# Designing a minibinder for a cotton MATH domain-containing protein

The target is a MATH domain-containing protein from Gossypium, the cotton genus, and the sequence used here may cover just one domain of it. The binding site combines helical surface with an adjoining loop.

Target sequence: MGALGDSFDIEEFQTDSPLERSLITFDVTATVIKGYEVYQRNADALNKIFQNHAHFADQFQLKDRVFQSNIMNALAEIYLKLESNLGKLELTEIDDILVKVKDMEVTGLELSWLRKTLENQAEIKRVEEGIQESYLKLAKLKKKQRLE

The starting binder, 64 residues in three helices: SSLRERVSFFLAMVPYFYEPKFQKLVDYIEELIAELPEEERERYRRMLRRALREWEERQRRERQ

Structure prediction before any mutation:
Amino acid sequence: MGALGDSFDIEEFQTDSPLERSLITFDVTATVIKGYEVYQRNADALNKIFQNHAHFADQFQLKDRVFQSNIMNALAEIYLKLESNLGKLELTEIDDILVKVKDMEVTGLELSWLRKTLENQAEIKRVEEGIQESYLKLAKLKKKQRLE
Amino acid sequence: SSLRERVSFFLAMVPYFYEPKFQKLVDYIEELIAELPEEERERYRRMLRRALREWEERQRRERQ
């Protein structure tokens, strides 16, 4: 609480933009990964991304250091969320993340590996929902087959 | 993020893009603007034109 006790602790000025939120908290604790300043909590995730996809940022088209840091932090946060929760995400959550990934791809980041993982999970969820709907329909039809 | 927030975010980035991929960015922003309510579209198109002038000015200075 002490050194971090301002906006973060109070939740007073929520912003809907993940990049604006990252800017607000940027100075708390930061480190540099492959030339990008990110929060310490995101450093391991960004390192893993570079280890597994060494060239994903080769065509990154933004010149500004602050925009670059915001996008790398947002990417690392997505990575962390998926590492722990991919199978638990609802379709709406997956779709929201996909919008962010597509927006990041517009900046020149090569993220097809991430987008395809999310698309596959969304398809799994759609199939699972279809199976549940079919199961419920079958149960209703079986209830009706009684002769009394 | 709302569609308005996404458009505003990309508009802010326009002056800082490298030239080879710039048209892809512009095309994407125009697609997002077209999804806004009709009465708002011209306002955002004006903002895009202003951002494009800023980008051209930065390119001209960098070539000097």

All structures and effects on binding described here are computed, not measured, and reflect how a model judges the predicted interface.

At the start, the binder's first helix lays Phe9, Phe10, Ala12 and Met13 across a largely hydrophobic patch that includes target Leu62, Phe67, Ile71 and Val106. Binder Arg6 forms a salt bridge with target Asp103, which also hydrogen-bonds to Tyr28 of the binder's second helix. Between these helices, the binder loop Tyr16–Phe17–Tyr18 pairs with the backbone of target Gln61 and Lys63.

## Round 1: Gln23→Glu

Gln23→Glu, in the binder's second helix, is predicted to be helpful. Neither glutamine nor glutamate makes a lasting contact with the target, so the contacts do not explain the gain. The mutation is carried forward.

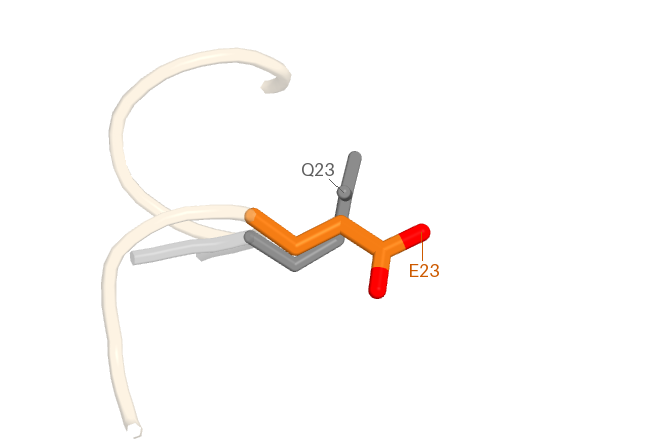
Gln23→Glu, with the old side chain in gray and the new in orange; target residues, blue in close-ups, are too distant to be drawn here. In every panel, a dashed line is a polar contact in that particular model; the discussion ignores those that don't recur across predictions.

## Round 2: Lys21→Glu

The prediction for Lys21→Glu, near the start of the second helix, is strongly harmful. Lysine rests against target Gln61, and so does glutamate, so no lost contact accounts for the drop. Since the mutation reverses a charge, one possibility is that the acidic target disfavors a carboxylate at this particular spot. The best design so far keeps Lys21.

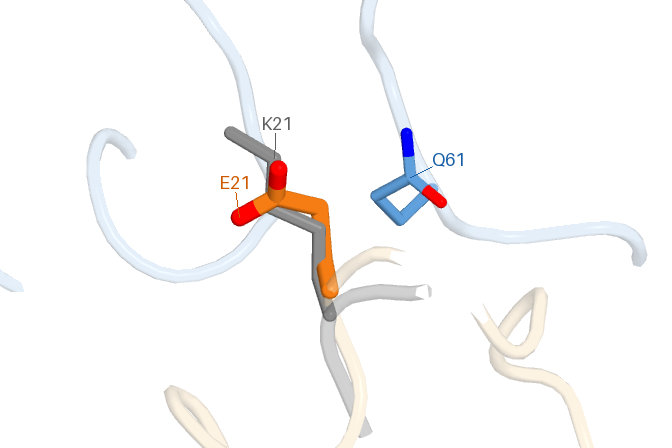
Lys21→Glu beside target Gln61.

## Round 3: Arg6→Tyr, Tyr16→Phe, Lys21→Glu and Gln59→Glu

Together, Arg6→Tyr, Tyr16→Phe, Lys21→Glu and Gln59→Glu are predicted to be very harmful. The variant cannot be placed reliably on the target, so we can reason only from the old contacts.

Binder Arg6 lies against target Val99 and pairs with Asp103 through a charge that tyrosine lacks. Binder Tyr16 bonds to target Lys63 through its backbone, as phenylalanine could in principle, and binder Gln59 only grazes that lysine. Lys21→Glu is already damaging alone, which leaves the share of the others unknown. None is kept.

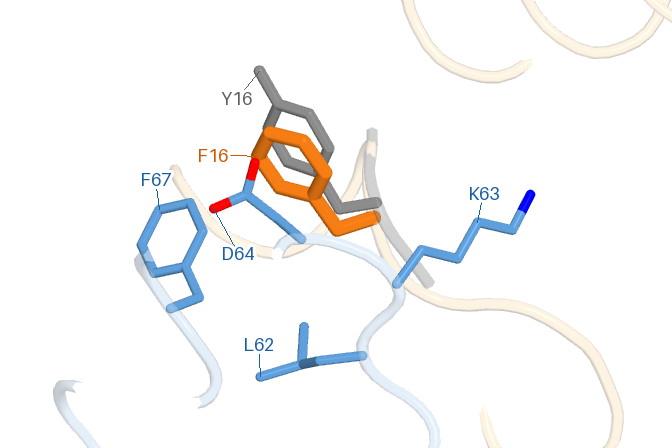
Tyr16→Phe, with the variant overlaid on the earlier design's pose, near target Leu62, Lys63, Asp64 and Phe67.

## Round 4: Tyr18→Lys and Lys21→Gly

Pairing Tyr18→Lys in the loop with Lys21→Gly in the second helix is predicted to help. Like the tyrosine before it, Lys18 makes a backbone hydrogen bond with target Gln61 and lies along Gln61 and Lys63, suggesting that these contacts need no aromatic ring. Gly21 gives up the old contact with target Gln61, and binder Phe9 loses touch with target Ile71.

These losses do not explain a gain, and neither mutation can be credited alone. Both join the best design so far.

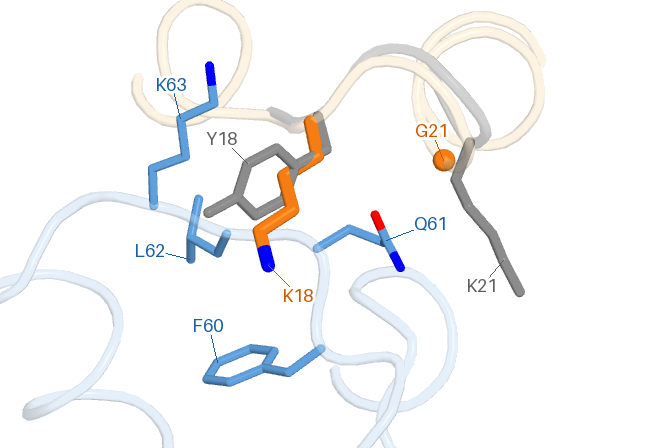
Tyr18→Lys and Lys21→Gly alongside target Phe60, Gln61, Leu62 and Lys63.

## Round 5: Ser8→Asn, Phe9→Ile, Phe10→Leu and Gly21→Leu

A large harmful effect is predicted for the combination of Ser8→Asn, Phe9→Ile, Phe10→Leu and Gly21→Leu. No dependable bound arrangement emerges. Beforehand, binder Phe9 sits against target Phe67 and binder Phe10 against target Asp103 and Val106, while Ser8 and Gly21 have no regular partner.

Replacing both broad rings with smaller aliphatic groups may loosen the first helix's fit, but the changes at positions 8 and 21 could also be responsible. The set is discarded.

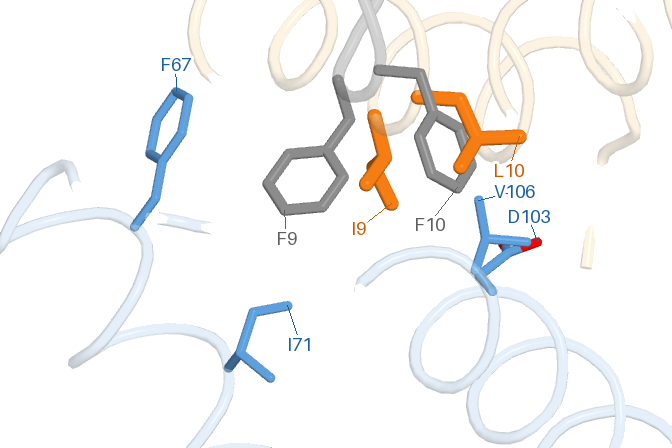
Phe10→Leu and Phe9→Ile with target Phe67, Ile71, Asp103 and Val106.

## Round 6: Phe10→Leu

On its own, Phe10→Leu is predicted to be harmless, with no clear gain. Leucine still meets target Asp103 but no longer reaches Val106. Meanwhile binder Leu25 settles against target Val106, and binder Tyr28 against target Asp103, so the second helix may be compensating for the smaller side chain.

This mutation alone therefore does not reproduce the drop in round 5. Phe10 stays.

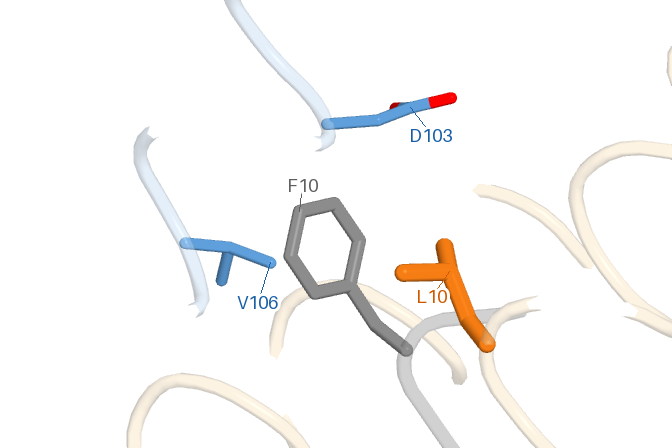
Phe10→Leu facing target Asp103 and Val106.

## Round 7: Pro20→Glu

At the start of the second helix, Pro20→Glu has a helpful predicted effect. Proline only brushes target Gln61, and glutamate is similarly peripheral, skimming target Gln59 and Gln61. The firmer changes occur elsewhere: the backbone of binder Gly21 gains a hydrogen bond to target Gln61, and binder Tyr28 closes against target Asp103.

Removing proline's constraining ring plausibly lets the neighboring backbone adjust to the target loop. Glu20 is carried forward.

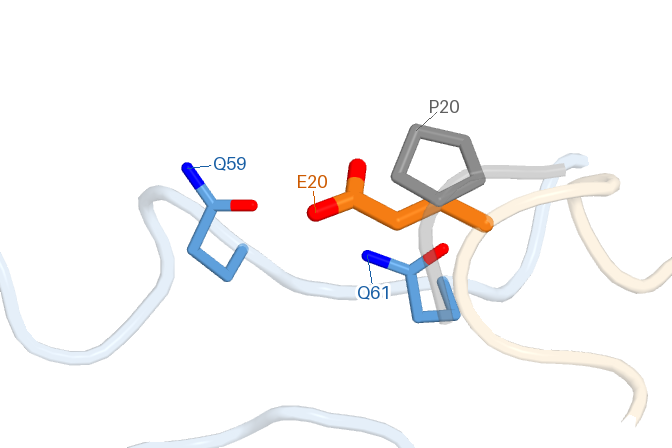
Pro20→Glu near target Gln59 and Gln61.

## Round 8: Ala12→Met

Ala12→Met, in the first helix, comes out as neutral in the prediction. Both side chains touch target Phe67, and the longer methionine finds no additional partner, while binder Tyr28 loses its close fit against target Asp103. Extra hydrophobic bulk seems to offer little here, and Ala12 remains.

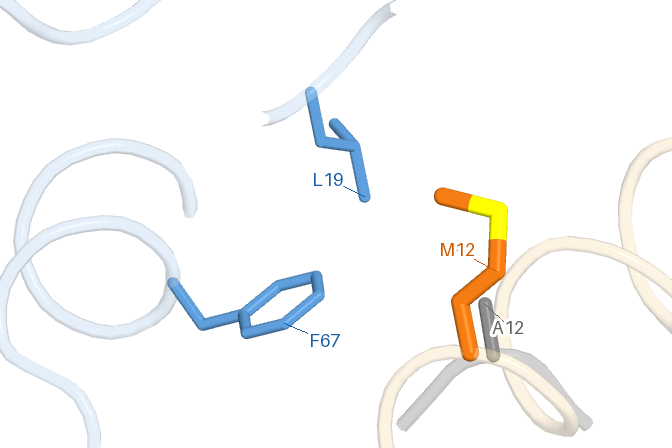
Ala12→Met with target Leu19 and Phe67.

## Round 9: Tyr16→His and Phe17→His

The loop mutations Tyr16→His and Phe17→His are predicted to do great harm. His16 preserves the backbone hydrogen bond with target Lys63 and the contacts with Asp64 and Phe67. His17 stays against target Gln61 and Leu62 but lacks phenylalanine's contact with Thr107. Binder Glu20 draws closer to target Gln61, yet the Gly21 hydrogen bond and Tyr28 packing gained in round 7 disappear.

Histidine is smaller and more polar than phenylalanine, so it may fill the space between target Leu62 and Thr107 poorly. That makes position 17 a suspect, although the pair does not isolate it. Neither mutation is kept.

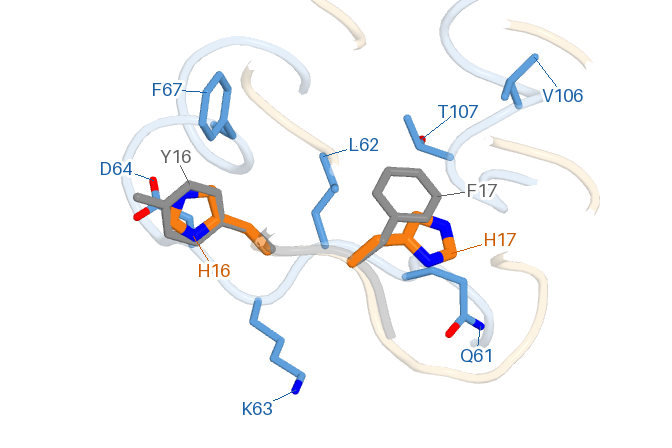
Tyr16→His and Phe17→His among target Gln61, Leu62, Lys63, Asp64, Phe67, Val106 and Thr107.

## Round 10: Phe9→His

Phe9→His is predicted to be harmless, performing about as well as the best design so far. Phenylalanine leans on target Phe67, whereas histidine has no persistent contact. Packing also lapses between binder Met13 and target Thr107, and between binder Tyr28 and target Asp103.

We can infer that Phe9 contributes little at this stage: a visible contact need not be an important one. With no improvement, histidine is not adopted.

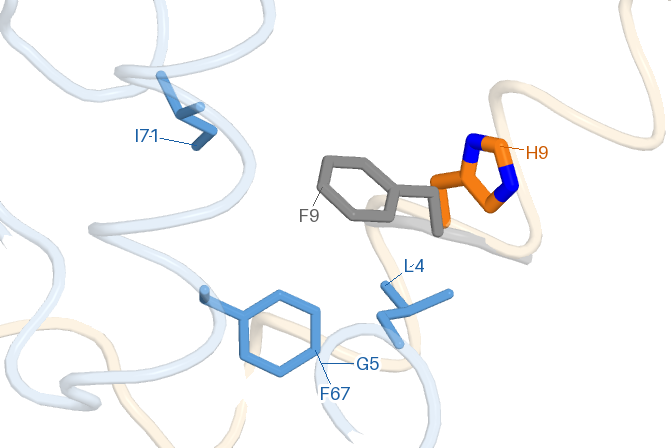
Phe9→His with target Leu4, Gly5, Phe67 and Ile71.

## Round 11: Glu5→Asp, Ala12→Pro, Lys18→Pro and Glu20→Asp

Glu5→Asp, Ala12→Pro, Lys18→Pro and Glu20→Asp are, as a group, predicted to be severely harmful. Pro18 still touches target Gln61 but loses the backbone hydrogen bond to it, as well as the contact with target Lys63. Binder Gly21 loses its hydrogen bond too. Pro12 stays against target Phe67, while binder Phe9 leaves that residue and, with Met13, meets target Ile71. Binder positions 5 and 20 have little or no contact either way.

Proline has no backbone NH to donate and tends to distort helices, so it could disturb both the loop pairing and the first helix. The individual effects remain unresolved, and the set is dropped.

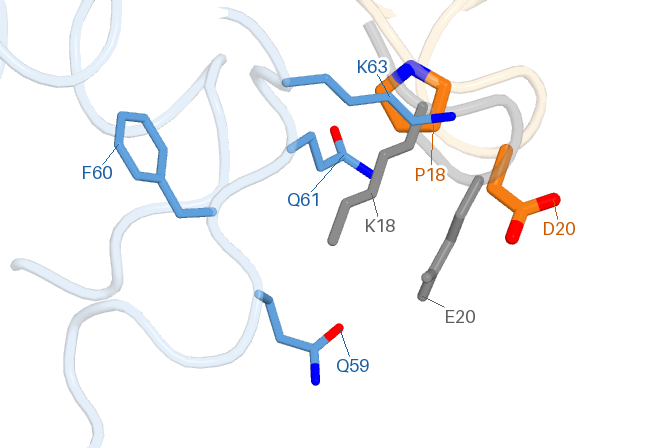
Lys18→Pro and Glu20→Asp beside target Gln59, Phe60, Gln61 and Lys63.

## Round 12: Phe9→Tyr, Phe22→Met, Leu25→Val and Gln59→Arg

Together, Phe9→Tyr, Phe22→Met, Leu25→Val and Gln59→Arg are predicted to be helpful. Tyr9 retains the contact with target Phe67, extends to Leu4 and Gly5, and hydrogen-bonds to the Leu4 backbone, which phenylalanine's side chain cannot do. Val25 nestles against target Val106, which leucine only grazed. Position 22 remains without a partner, and Arg59 loses a faint contact with target Lys63.

Elsewhere, binder Lys24 gains a hydrogen bond to the backbone of target Glu105. On the other hand, binder Glu5 approaches the like-charged target Asp6, and binder Ala12 and Met13 lose target Phe67 and Thr107, respectively. The new contacts may outweigh these costs, but no single mutation can take the credit. All four are carried forward.

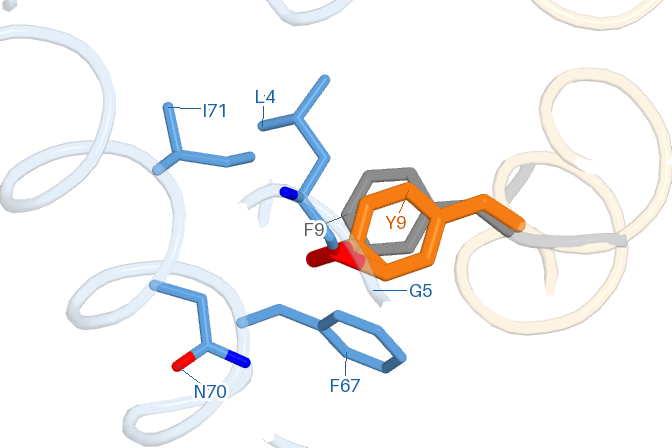
Phe9→Tyr with target Leu4, Gly5, Phe67, Asn70 and Ile71.

## Round 13: Arg6→Leu

In the first helix, Arg6→Leu is predicted to be highly harmful. The binder's position on the target becomes uncertain. Leucine might imitate arginine's nonpolar contact with target Val99, but it cannot form the salt bridge with Asp103.

This single mutation points to Arg6 as an anchor, probably through its charge and reach, a reading that also fits the tyrosine in round 3. Arg6 is retained.

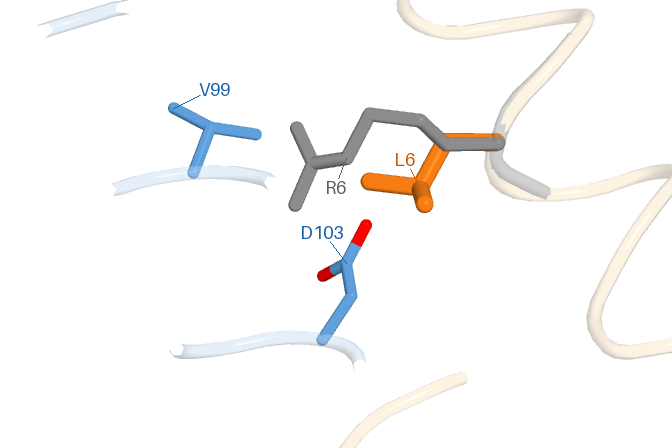
Arg6→Leu, with the variant overlaid on the earlier design's pose, near target Val99 and Asp103.

## Round 14: Lys24→Gln

Little change is predicted for Lys24→Gln in the second helix. Glutamine gives up lysine's hydrogen bond to the backbone of target Glu105 and only skims Glu105 and Val106. Binder Glu5 also ceases to sit near target Asp6. Either the hydrogen bond is worth little or reduced repulsion offsets its loss. The best design so far keeps Lys24.

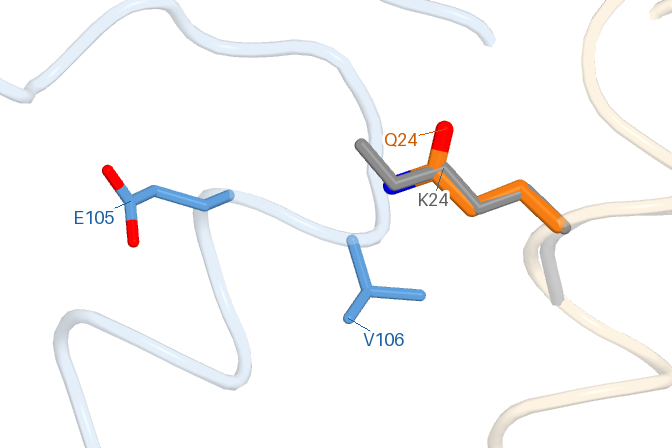
Lys24→Gln next to target Glu105 and Val106.

## Round 15: Tyr16→Arg

Tyr16→Arg is predicted to be harmless but no improvement. Arginine preserves the backbone hydrogen bond with target Lys63 and the contacts with Asp64 and Phe67, and adds a salt bridge to Asp64. Binder Met13 regains target Thr107, and binder Glu5 is no longer close to target Asp6.

A salt bridge must repay the cost of drawing charged groups away from water, which may be why this one brings no net gain. Tyr16 stays.

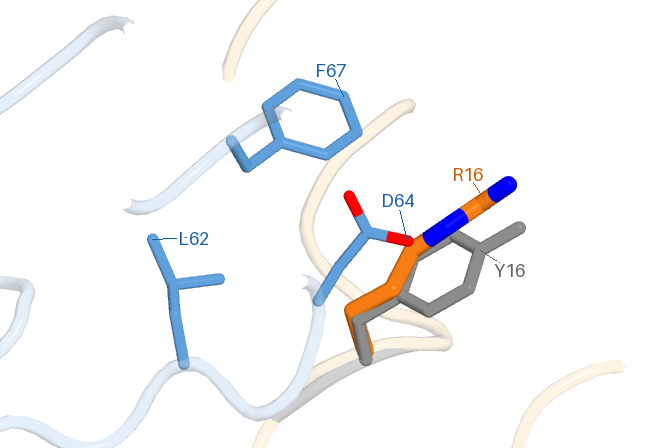
Tyr16→Arg with target Leu62, Asp64 and Phe67.

## Round 16: Tyr9→Trp

The predicted effect of Tyr9→Trp is neutral. Tryptophan still touches target Leu4 and picks up Ile71, but loses the hydrogen bond to Leu4 and the contacts with Gly5 and Phe67. Binder Tyr28 also fits less closely against target Asp103.

The larger ring may trade one set of contacts for another, which cautions against attributing round 12 to tyrosine's hydrogen bond alone. Tyr9 is kept.

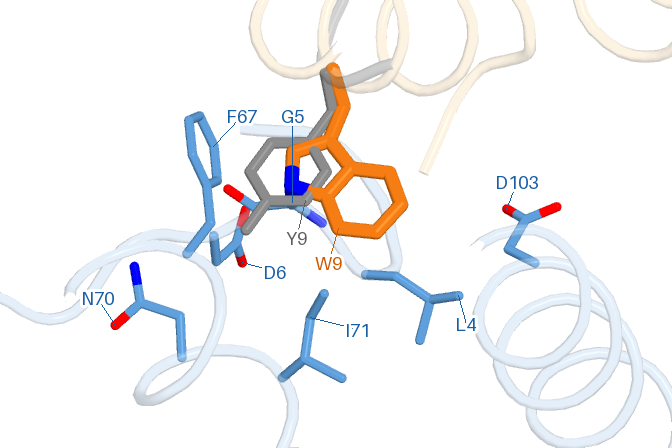
Tyr9→Trp among target residues including Leu4, Gly5, Phe67 and Ile71.

## The resulting design

The best design overall comes from round 12 and is predicted to be far better than the start, with a confidently modelled interface. It carries Phe9→Tyr, Tyr18→Lys, Pro20→Glu, Lys21→Gly, Phe22→Met, Gln23→Glu, Leu25→Val and Gln59→Arg.

Final sequence: SSLRERVSYFLAMVPYFKEEGMEKVVDYIEELIAELPEEERERYRRMLRRALREWEERRRRERQ

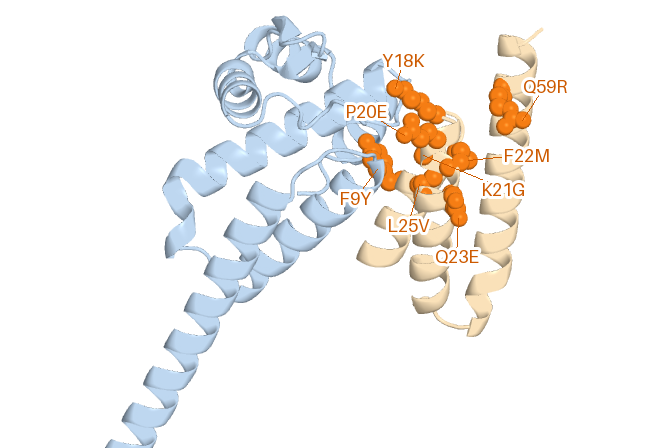
The whole final complex, with the target in pale blue, the binder in pale orange and side chains that differ from the start as orange spheres.

## What this target wants from a binder

The predictions favor arginine at binder position 6, paired with target Asp103, beside a hydrophobic face. In that face, binder Phe10, Val25 and Tyr28 cover target Val106, while binder Met13 and Phe17 meet target Leu62. They also favor a loop whose backbone at positions 16 and 18 pairs with target Lys63 and Gln61, followed by Glu20 and Gly21.

Other choices are looser. Tyrosine or tryptophan serves at binder position 9, tyrosine or arginine at 16, and leucine at 10, methionine at 12 and glutamine at 24 are each tolerated.

The clearest things to avoid are losing Arg6 and placing glutamate at 21. On the less direct evidence of combined mutations, the predictions also disfavor prolines at 12 and 18, histidines at both 16 and 17, and removing the aromatic rings at 9 and 10 together.